# Changing a nanobody against Pam3 plug gp18

The target was the cyanophage baseplate Pam3 plug gp18 domain-containing protein from Thorsellia anophelis DSM 18579.

Target sequence: MLKIPLDRDAYFQQSFELSPDYRIQITFRFNSIATDWMIDVFDYHLQRYVAQGVALVVGVPLLWRHPIDYFFLLNDLSGLDIDPFSVNDLANRFEFYVLMKNELKA

Starting nanobody, numbered sequentially: EVQLQESGGGLVQAGGSLRLSCAASGSIFRILMMGWYRQAPGKQREVVAVIFSGGAPLYVDSVKGRFTISRDNAKNTVYLQMNSLKPEDTAVYYCNVWYRGGGVGSEWGKGTLVTVSS

This is the structural model for those sequences.
Amino acid sequence: MLKIPLDRDAYFQQSFELSPDYRIQITFRFNSIATDWMIDVFDYHLQRYVAQGVALVVGVPLLWRHPIDYFFLLNDLSGLDIDPFSVNDLANRFEFYVLMKNELKA
Amino acid sequence: EVQLQESGGGLVQAGGSLRLSCAASGSIFRILMMGWYRQAPGKQREVVAVIFSGGAPLYVDSVKGRFTISRDNAKNTVYLQMNSLKPEDTAVYYCNVWYRGGGVGSEWGKGTLVTVSS
């Protein structure tokens, strides 16, 4: 389980390696019309977006049904389990993780 | 520090039911996910079911429709309702938790034996 840094901006990117030679980039963007946060995920190993415009939702395995080896969890540190709805709350209230699906197989 | 207490294992005839419980206690701010794993004699430990903090469950294909994972957040407890049990379900069942305390942690239970006779 890797913790993904969250920025205070309404739009930012995080790039990192899941494992040696396996890099991904996540774009985080605030949708002011829907008042929610979205992610786009580019996989450098697959050389494509594996997801675009996925809403950040608390407590569910994001991208679990996508044909990739990883998924994401958003954790609300307040414990209220309310999805992020403002520019200021993502970095201030949440932690975001990536897990390999095989971490759940033990 | 987190401790897990499993219960509900035992001997049951094929077609029967059992309900496993696993209570987590200690320095837990939040449970991120909980799950049940099993290990049959001579086999590797395998995932049975996982439940995430939002209540979404995942199941291994061999138990879909027969087993139900659930949680009680107030008690930090996960349950596994096992229906239509088969001899192939015979194993030691382990609880696992991923939790947020001072940081992220994970803990395993000691296991509870389930034996399904034909």

Every structure and binding verdict here came from prediction, and none was measured.

## A56P

The first mutant carried A56P in CDR2, where the binder's alanine only grazed target Pro61. With A56P, the predicted association of this binder with the target seemed to improve, and the mutant became the template, the design on which further changes were made.

Pro56 had no lasting contact with the target, and binder Val47 lost its contact with target Leu104, so the contacts did not explain the gain. Proline restricts the backbone and may have steadied the loop.

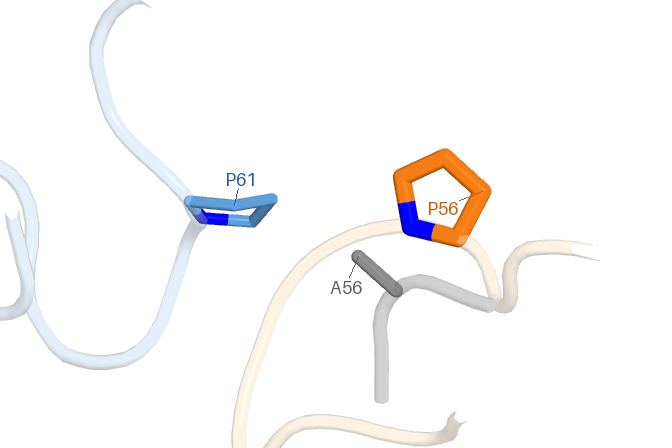
A56P beside target Pro61, with the old side chain gray, the new one orange and the target blue. Only one of the repeated predictions is pictured each time, with dashes for its possible hydrogen bonds; the text counts only contacts that most of the models share.

## M33P/F52Y/G55N

In the template, Met33 of CDR1 rested against target Leu104. In CDR2, Phe52 sat among target Pro61, Phe71, Leu73 and Leu104, while Gly55 brushed target Val60. M33P/F52Y/G55N on the target: probable severe impairment of predicted binding. The template was kept.

The mutant could not be placed reliably. Proline may have distorted CDR1, or the tyrosine hydroxyl may have suited its oily surroundings poorly, but the effects could not be separated.

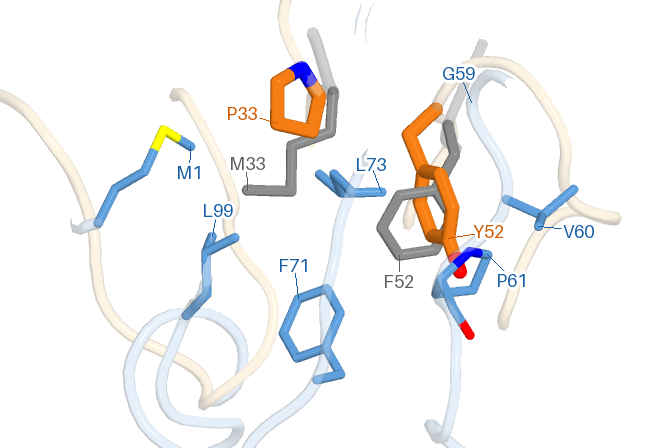
F52Y and M33P laid onto the earlier pose, near target Pro61, Phe71 and Leu73.

## M33Y/W98L/R100H

Here Met33, the binder's contact with target Leu104, changed along with two CDR3 residues. Trp98 lay against target Met1 and Glu103, and Arg100 formed a salt bridge with target Glu95. Bottom line on M33Y/W98L/R100H: much poorer predicted binding, and no new template.

No trustworthy complex emerged. Histidine is shorter than arginine and mostly uncharged, so a broken salt bridge was one plausible cause.

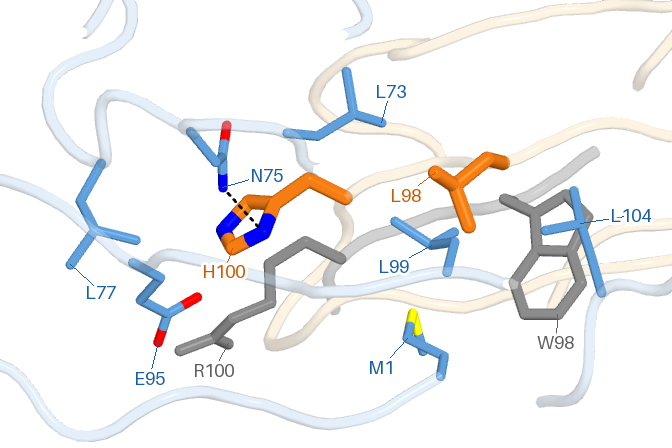
W98L and R100H, with target residues including Met1, Glu95 and Leu99.

## F52W/S53R/V104T

Binder Phe52 occupied the hydrophobic patch around target Phe71 and Leu73, Ser53 skimmed target Gly59, and Val104 in CDR3 met target Met1 and Tyr97. With F52W/S53R/V104T, the modelled association seemed to deteriorate sharply, and the template stood.

The binder's position became uncertain. Two larger side chains may have crowded CDR2, while threonine brought a hydroxyl to a previously nonpolar contact.

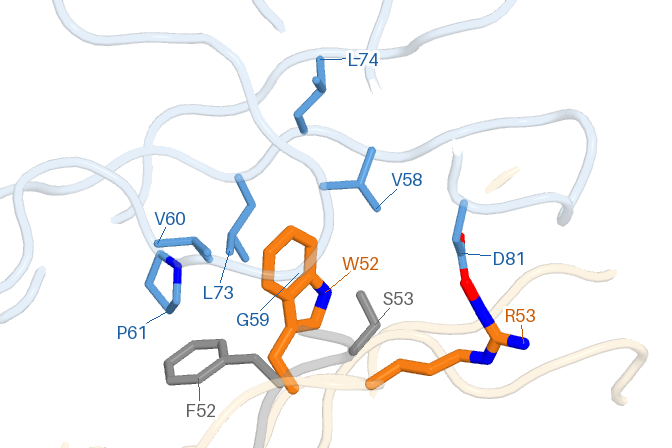
F52W and S53R near target Gly59, Pro61, Leu73 and Asp81.

## R30S/L58Y

Arg30 in CDR1 made a hydrogen bond to target Asn75 and a salt bridge to target Asp81. Leu58 in CDR2 leaned on target Trp64. R30S/L58Y on the target: probable improvement in predicted binding. Both changes joined A56P in the template.

Ser30 kept the hydrogen bond without the salt bridge, Tyr58 stayed against target Trp64, and binder Trp98 gained target Leu104. An aromatic ring may have been a better partner for the target's tryptophan, although neither change was tested alone. The salt bridge, at least, appeared dispensable.

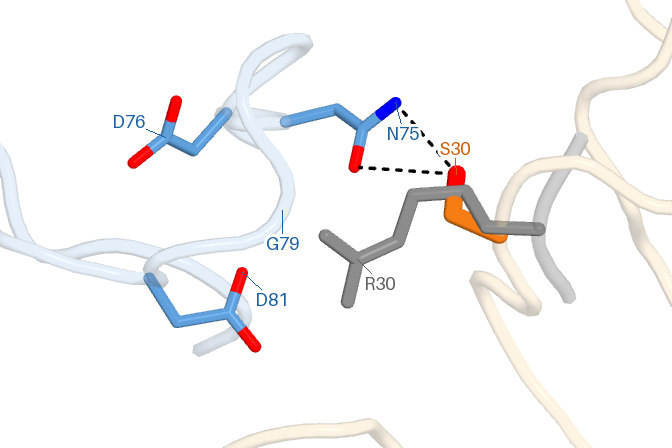
R30S with target Asn75, Asp76, Gly79 and Asp81.

## S30F/S53Y

Two binder serines became aromatic: Ser30, which bonded to target Asn75, and Ser53, at the edge of target Gly59. Bottom line on S30F/S53Y: far poorer computed binding. Neither change was retained.

Phe30 lay against target Asn75 without the hydrogen bond, while Tyr53 covered target Gly59 and bonded to Asp81. Elsewhere, binder Tyr37 lost target Ala106, and binder Trp98 lost target Leu104. The new local contacts may have come at the expense of the wider fit.

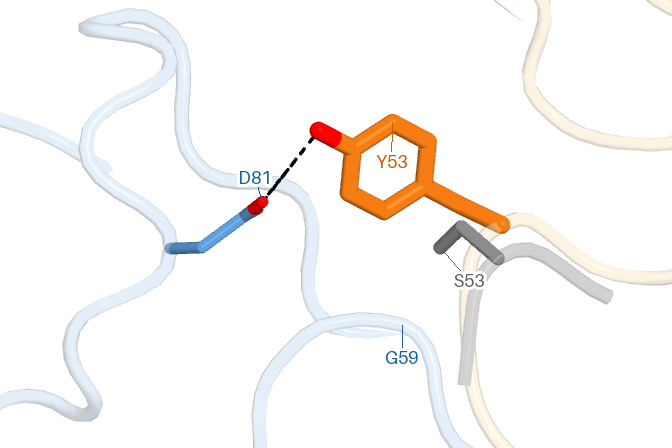
S53Y with target Gly59 and Asp81.

## L32V/S53P

Leu32 in CDR1 reached target Met1, Asn75 and Tyr97, whereas binder Ser53 had only a glancing contact with target Gly59. With L32V/S53P, the predicted association seemed to deteriorate greatly, so the template remained.

The binder shifted. Val32 met target Leu73 instead, Pro53 made no consistent contact, and Trp98 left target Leu104. Valine may have been too short to span leucine's partners, and proline may also have strained CDR2.

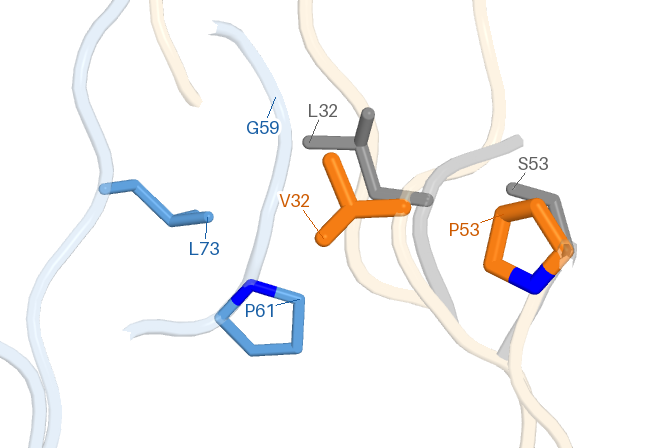
L32V and S53P near target Gly59, Pro61 and Leu73, with the old binder laid onto the new pose.

## L32N

This mutant changed only binder Leu32, the neighbor of target Met1, Asn75 and Tyr97. L32N on the target: probable major impairment, as modelled. The template kept its leucine.

No dependable binding arrangement was found. Asparagine is roughly leucine's shape but polar, which suggested that this site needed a hydrophobic surface as well as a suitable size.

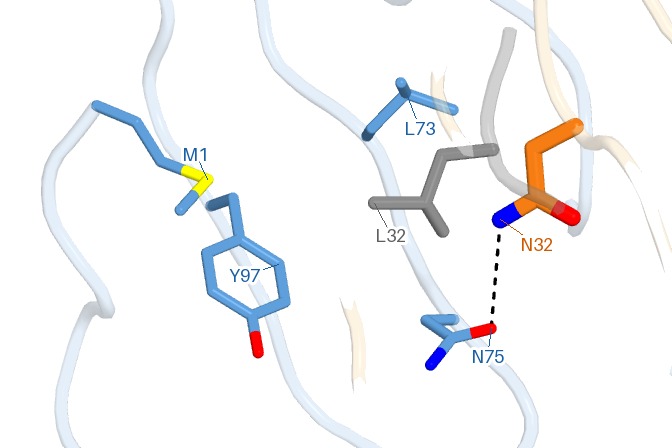
L32N among target Met1, Leu73, Asn75 and Tyr97.

## V50G

Val50, in the binder's CDR2, had no persistent contact with the target. Bottom line on V50G: much poorer expected binding, and the valine stayed.

The mutant could not be positioned with confidence, and no direct contact accounted for that. Valine favors strands while glycine is flexible, so the change may have removed support beneath the binding surface.

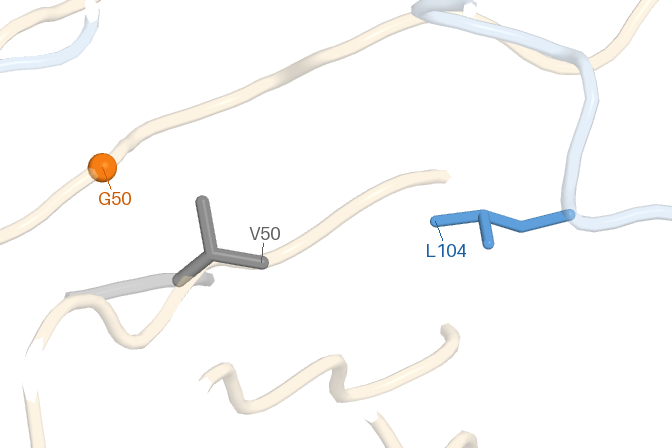
V50G with target Leu104.

## G55D/W98L

Binder Gly55 lightly touched target Val60, and binder Trp98 now lay against target Met1 and Leu104. With G55D/W98L, the computed association seemed to deteriorate badly, leaving the template unchanged.

The binder settled differently. Asp55 grazed target Val60, Pro61 and Arg65, and Leu98 met target Leu99 and Leu104. Binder Met33 traded target Leu104 for Phe71, Tyr37 bonded to the backbone of target Lys101, and Val47 reached target Trp64. Meanwhile, binder Ser30 and Leu32 both lost target Asn75. Dislodging CDR1 may have outweighed the gains, though either change could have caused it.

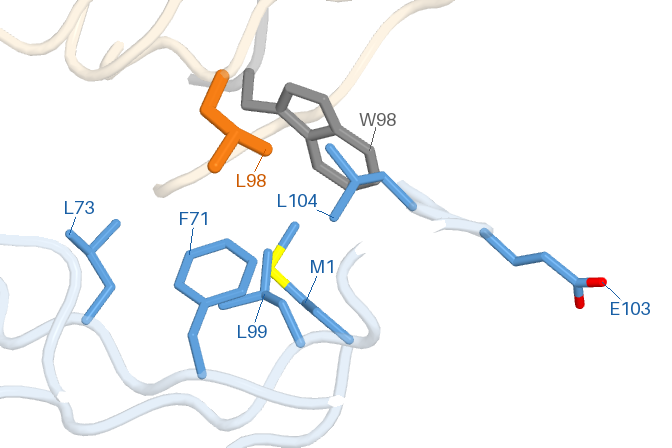
W98L near target Met1, Leu99, Glu103 and Leu104.

## L32Y/V104A

Binder Leu32 and Val104 shared target Met1 and Tyr97, with the leucine also touching target Asn75. L32Y/V104A on the target: probable heavy impairment of predicted binding. The mutant was set aside.

Tyr32 kept target Asn75 and bonded to the backbone of Asp76, but gave up Met1 and Tyr97. Ala104 retained only target Tyr97, and binder Phe52 and Trp98 both lost target Leu104. The added hydrogen bond apparently did not repay the lost hydrophobic packing.

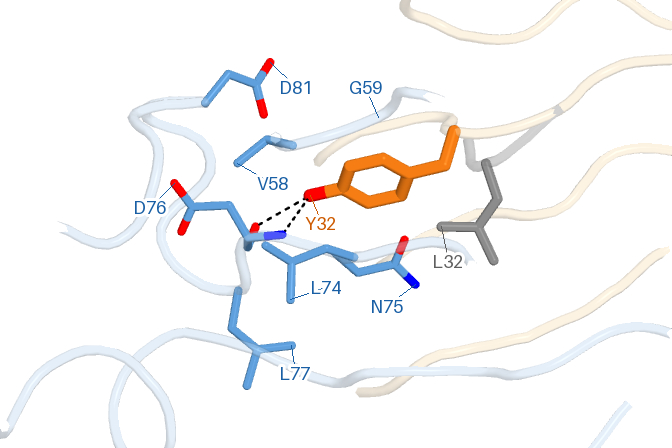
L32Y near target Asn75, Asp76 and Leu77.

## F29Y/L32I

Both changes fell in CDR1, where Phe29 rested on target Leu77 and Leu32 spanned target Met1, Asn75 and Tyr97. Bottom line on F29Y/L32I: far poorer modelled binding. The template was retained.

Tyr29 stayed on target Leu77 and added a bond to its backbone. However, the binder moved, Ile32 only skimmed target Met1, Leu73 and Asn75, and Trp98 lost target Leu104. Isoleucine branches closer to the backbone than leucine, and that shape may have fitted poorly, although it was not tested alone.

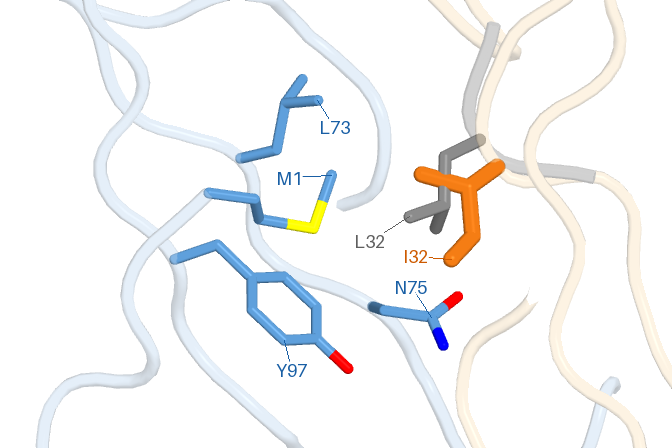
L32I with target Met1, Leu73, Asn75 and Tyr97.

## F52S/G54A

In CDR2, Phe52 contacted target Pro61, Phe71, Leu73 and Leu104, and Gly54 shared a main-chain hydrogen bond with target Gly59. With F52S/G54A, the predicted association seemed to deteriorate steeply, and neither change went forward.

There was no reliable complex to inspect. Serine probably left the hydrophobic patch unfilled, and alanine may have disfavored a backbone shape open to glycine.

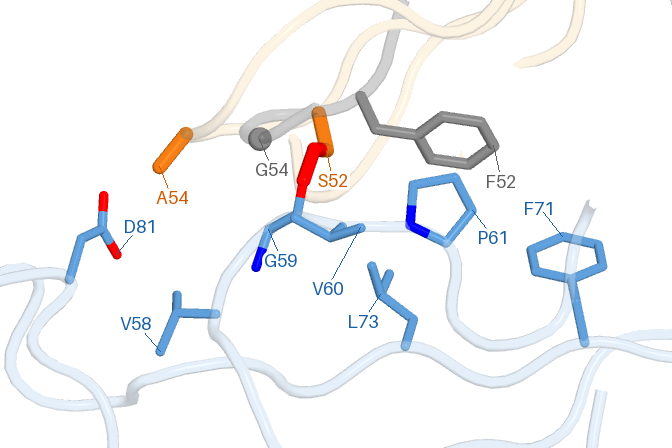
F52S and G54A near target Gly59, Pro61, Phe71 and Leu73.

## M33W/P57T

Binder Met33 touched target Leu104, while Pro57 in CDR2 had no regular partner on the target. M33W/P57T on the target: probable improvement in computed binding. This mutant became the template.

Trp33 spread across target Met1, Leu73, Leu99 and Leu104, and Thr57 remained without a partner. Binder Val50 gained target Leu104 as Trp98 lost it, and binder Pro56 settled against target Val60 and Pro61. The broad indole ring plausibly covered this hydrophobic surface more fully, but threonine may also have helped by letting CDR2 adjust.

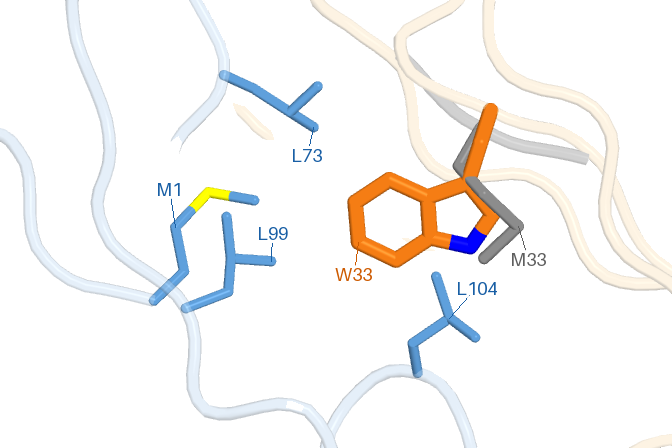
M33W with target Met1, Leu73, Leu99 and Leu104.

## G105S

Gly105 in the binder's CDR3 made no sustained contact with the target. Bottom line on G105S: predicted binding essentially unaffected. The template stayed as it was.

Ser105 likewise found no partner, which probably explained the tolerance. Binder Tyr58 picked up target Leu104 without evident benefit.

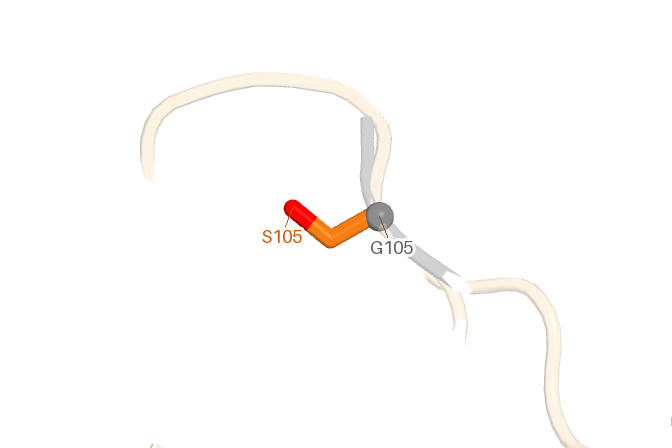
G105S, with no target residue near enough to be drawn.

## F29N/W98L/G105S

In this template, binder Phe29 no longer held a steady contact, Trp98 touched target Met1, and Gly105 had no partner. With F29N/W98L/G105S, the modelled association seemed to improve, and all three changes entered the template.

Asn29 bonded to the backbone of target Leu77, Leu98 brushed target Leu99, and Ser105 stayed free. Binder Tyr58 gained target Leu104, while Trp33 lost target Met1. Because G105S alone had been neutral, the gain probably involved the other changes, perhaps through the new hydrogen bond. W98L had appeared in two much poorer mutants, so its acceptance here showed the risk of judging a change by its companions.

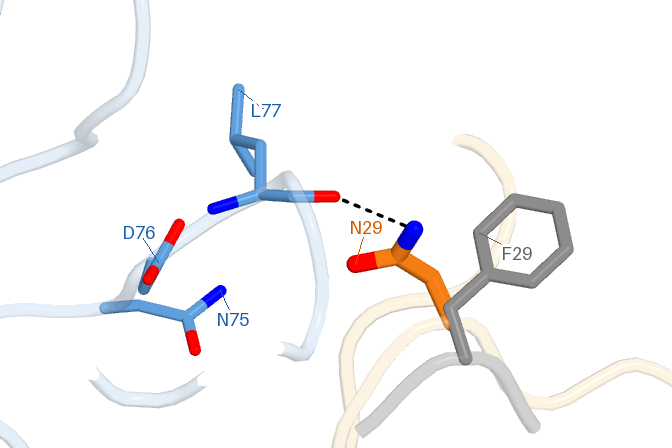
F29N with target Asn75, Asp76 and Leu77.

## G54V/P56L

Binder Gly54 made its backbone hydrogen bond with target Gly59, and binder Pro56 lay against target Val60 and Pro61. G54V/P56L on the target: probable severe impairment of predicted binding. The template stood.

Val54 touched target Gly59 without the bond, and Leu56 kept only target Val60. Target Phe71 passed from binder Phe52 to Trp33, and binder Tyr58 lost target Lys105. The bulkier side chains may have spoiled the close fit between the two loops.

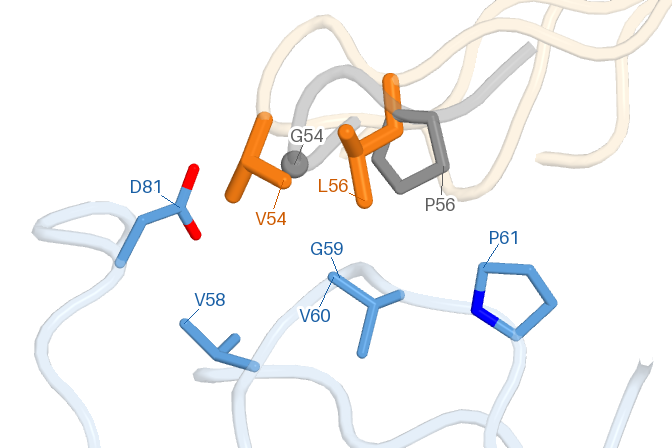
G54V and P56L near target Gly59, Val60 and Pro61.

## F29N/R30S/M33W/A56P/P57T/L58Y/W98L/G105S

The best design carried these eight changes. It was predicted to bind far better than the starting nanobody, and its interface was modelled with confidence.

Final sequence: EVQLQESGGGLVQAGGSLRLSCAASGSINSILWMGWYRQAPGKQREVVAVIFSGGPTYYVDSVKGRFTISRDNAKNTVYLQMNSLKPEDTAVYYCNVLYRGGGVSSEWGKGTLVTVSS

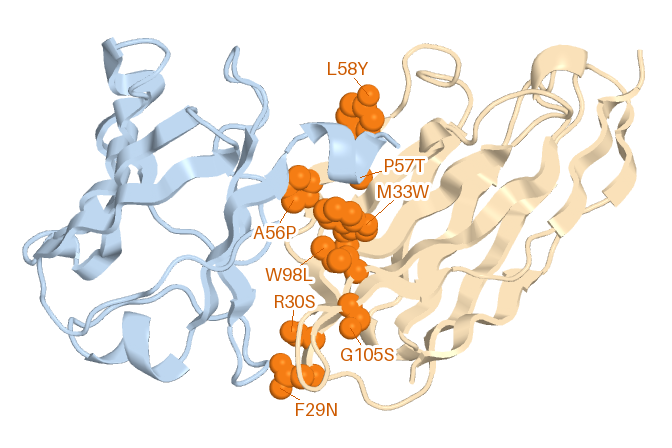
The final complex, with the target pale blue, the binder pale orange and the side chains that differ from the start as orange spheres.

So what did this target want from a binder? The predictions favored broad hydrophobic cover around target Leu73 and Leu104, supplied by binder Trp33 and Phe52 with support from Val50. At binder position 32, beside target Leu73 and Tyr97, they favored leucine. Binder Tyr58 offered a ring to target Trp64, and binder Val104 covered target Met1 and Tyr97. Against the target loop from Gly59 to Pro61, the preferred binder residues were Gly54 and Pro56.

Around that core, the favored design used small polar side chains, Asn29 and Ser30, to bond with the target's Leu77 backbone and Asn75. It kept the positive Arg100 opposite target Glu95. Framework Tyr37, which was never varied, bonded to the backbone of target Leu104.

The predictions argued most directly against asparagine at binder position 32 and glycine at 50. With less certainty, since the changes came in groups, they discouraged other replacements of Leu32, changes from Phe52 through Gly55, and the loss of Arg100 or Val104. They did not favor new hydrogen bonds gained at the cost of the existing hydrophobic fit.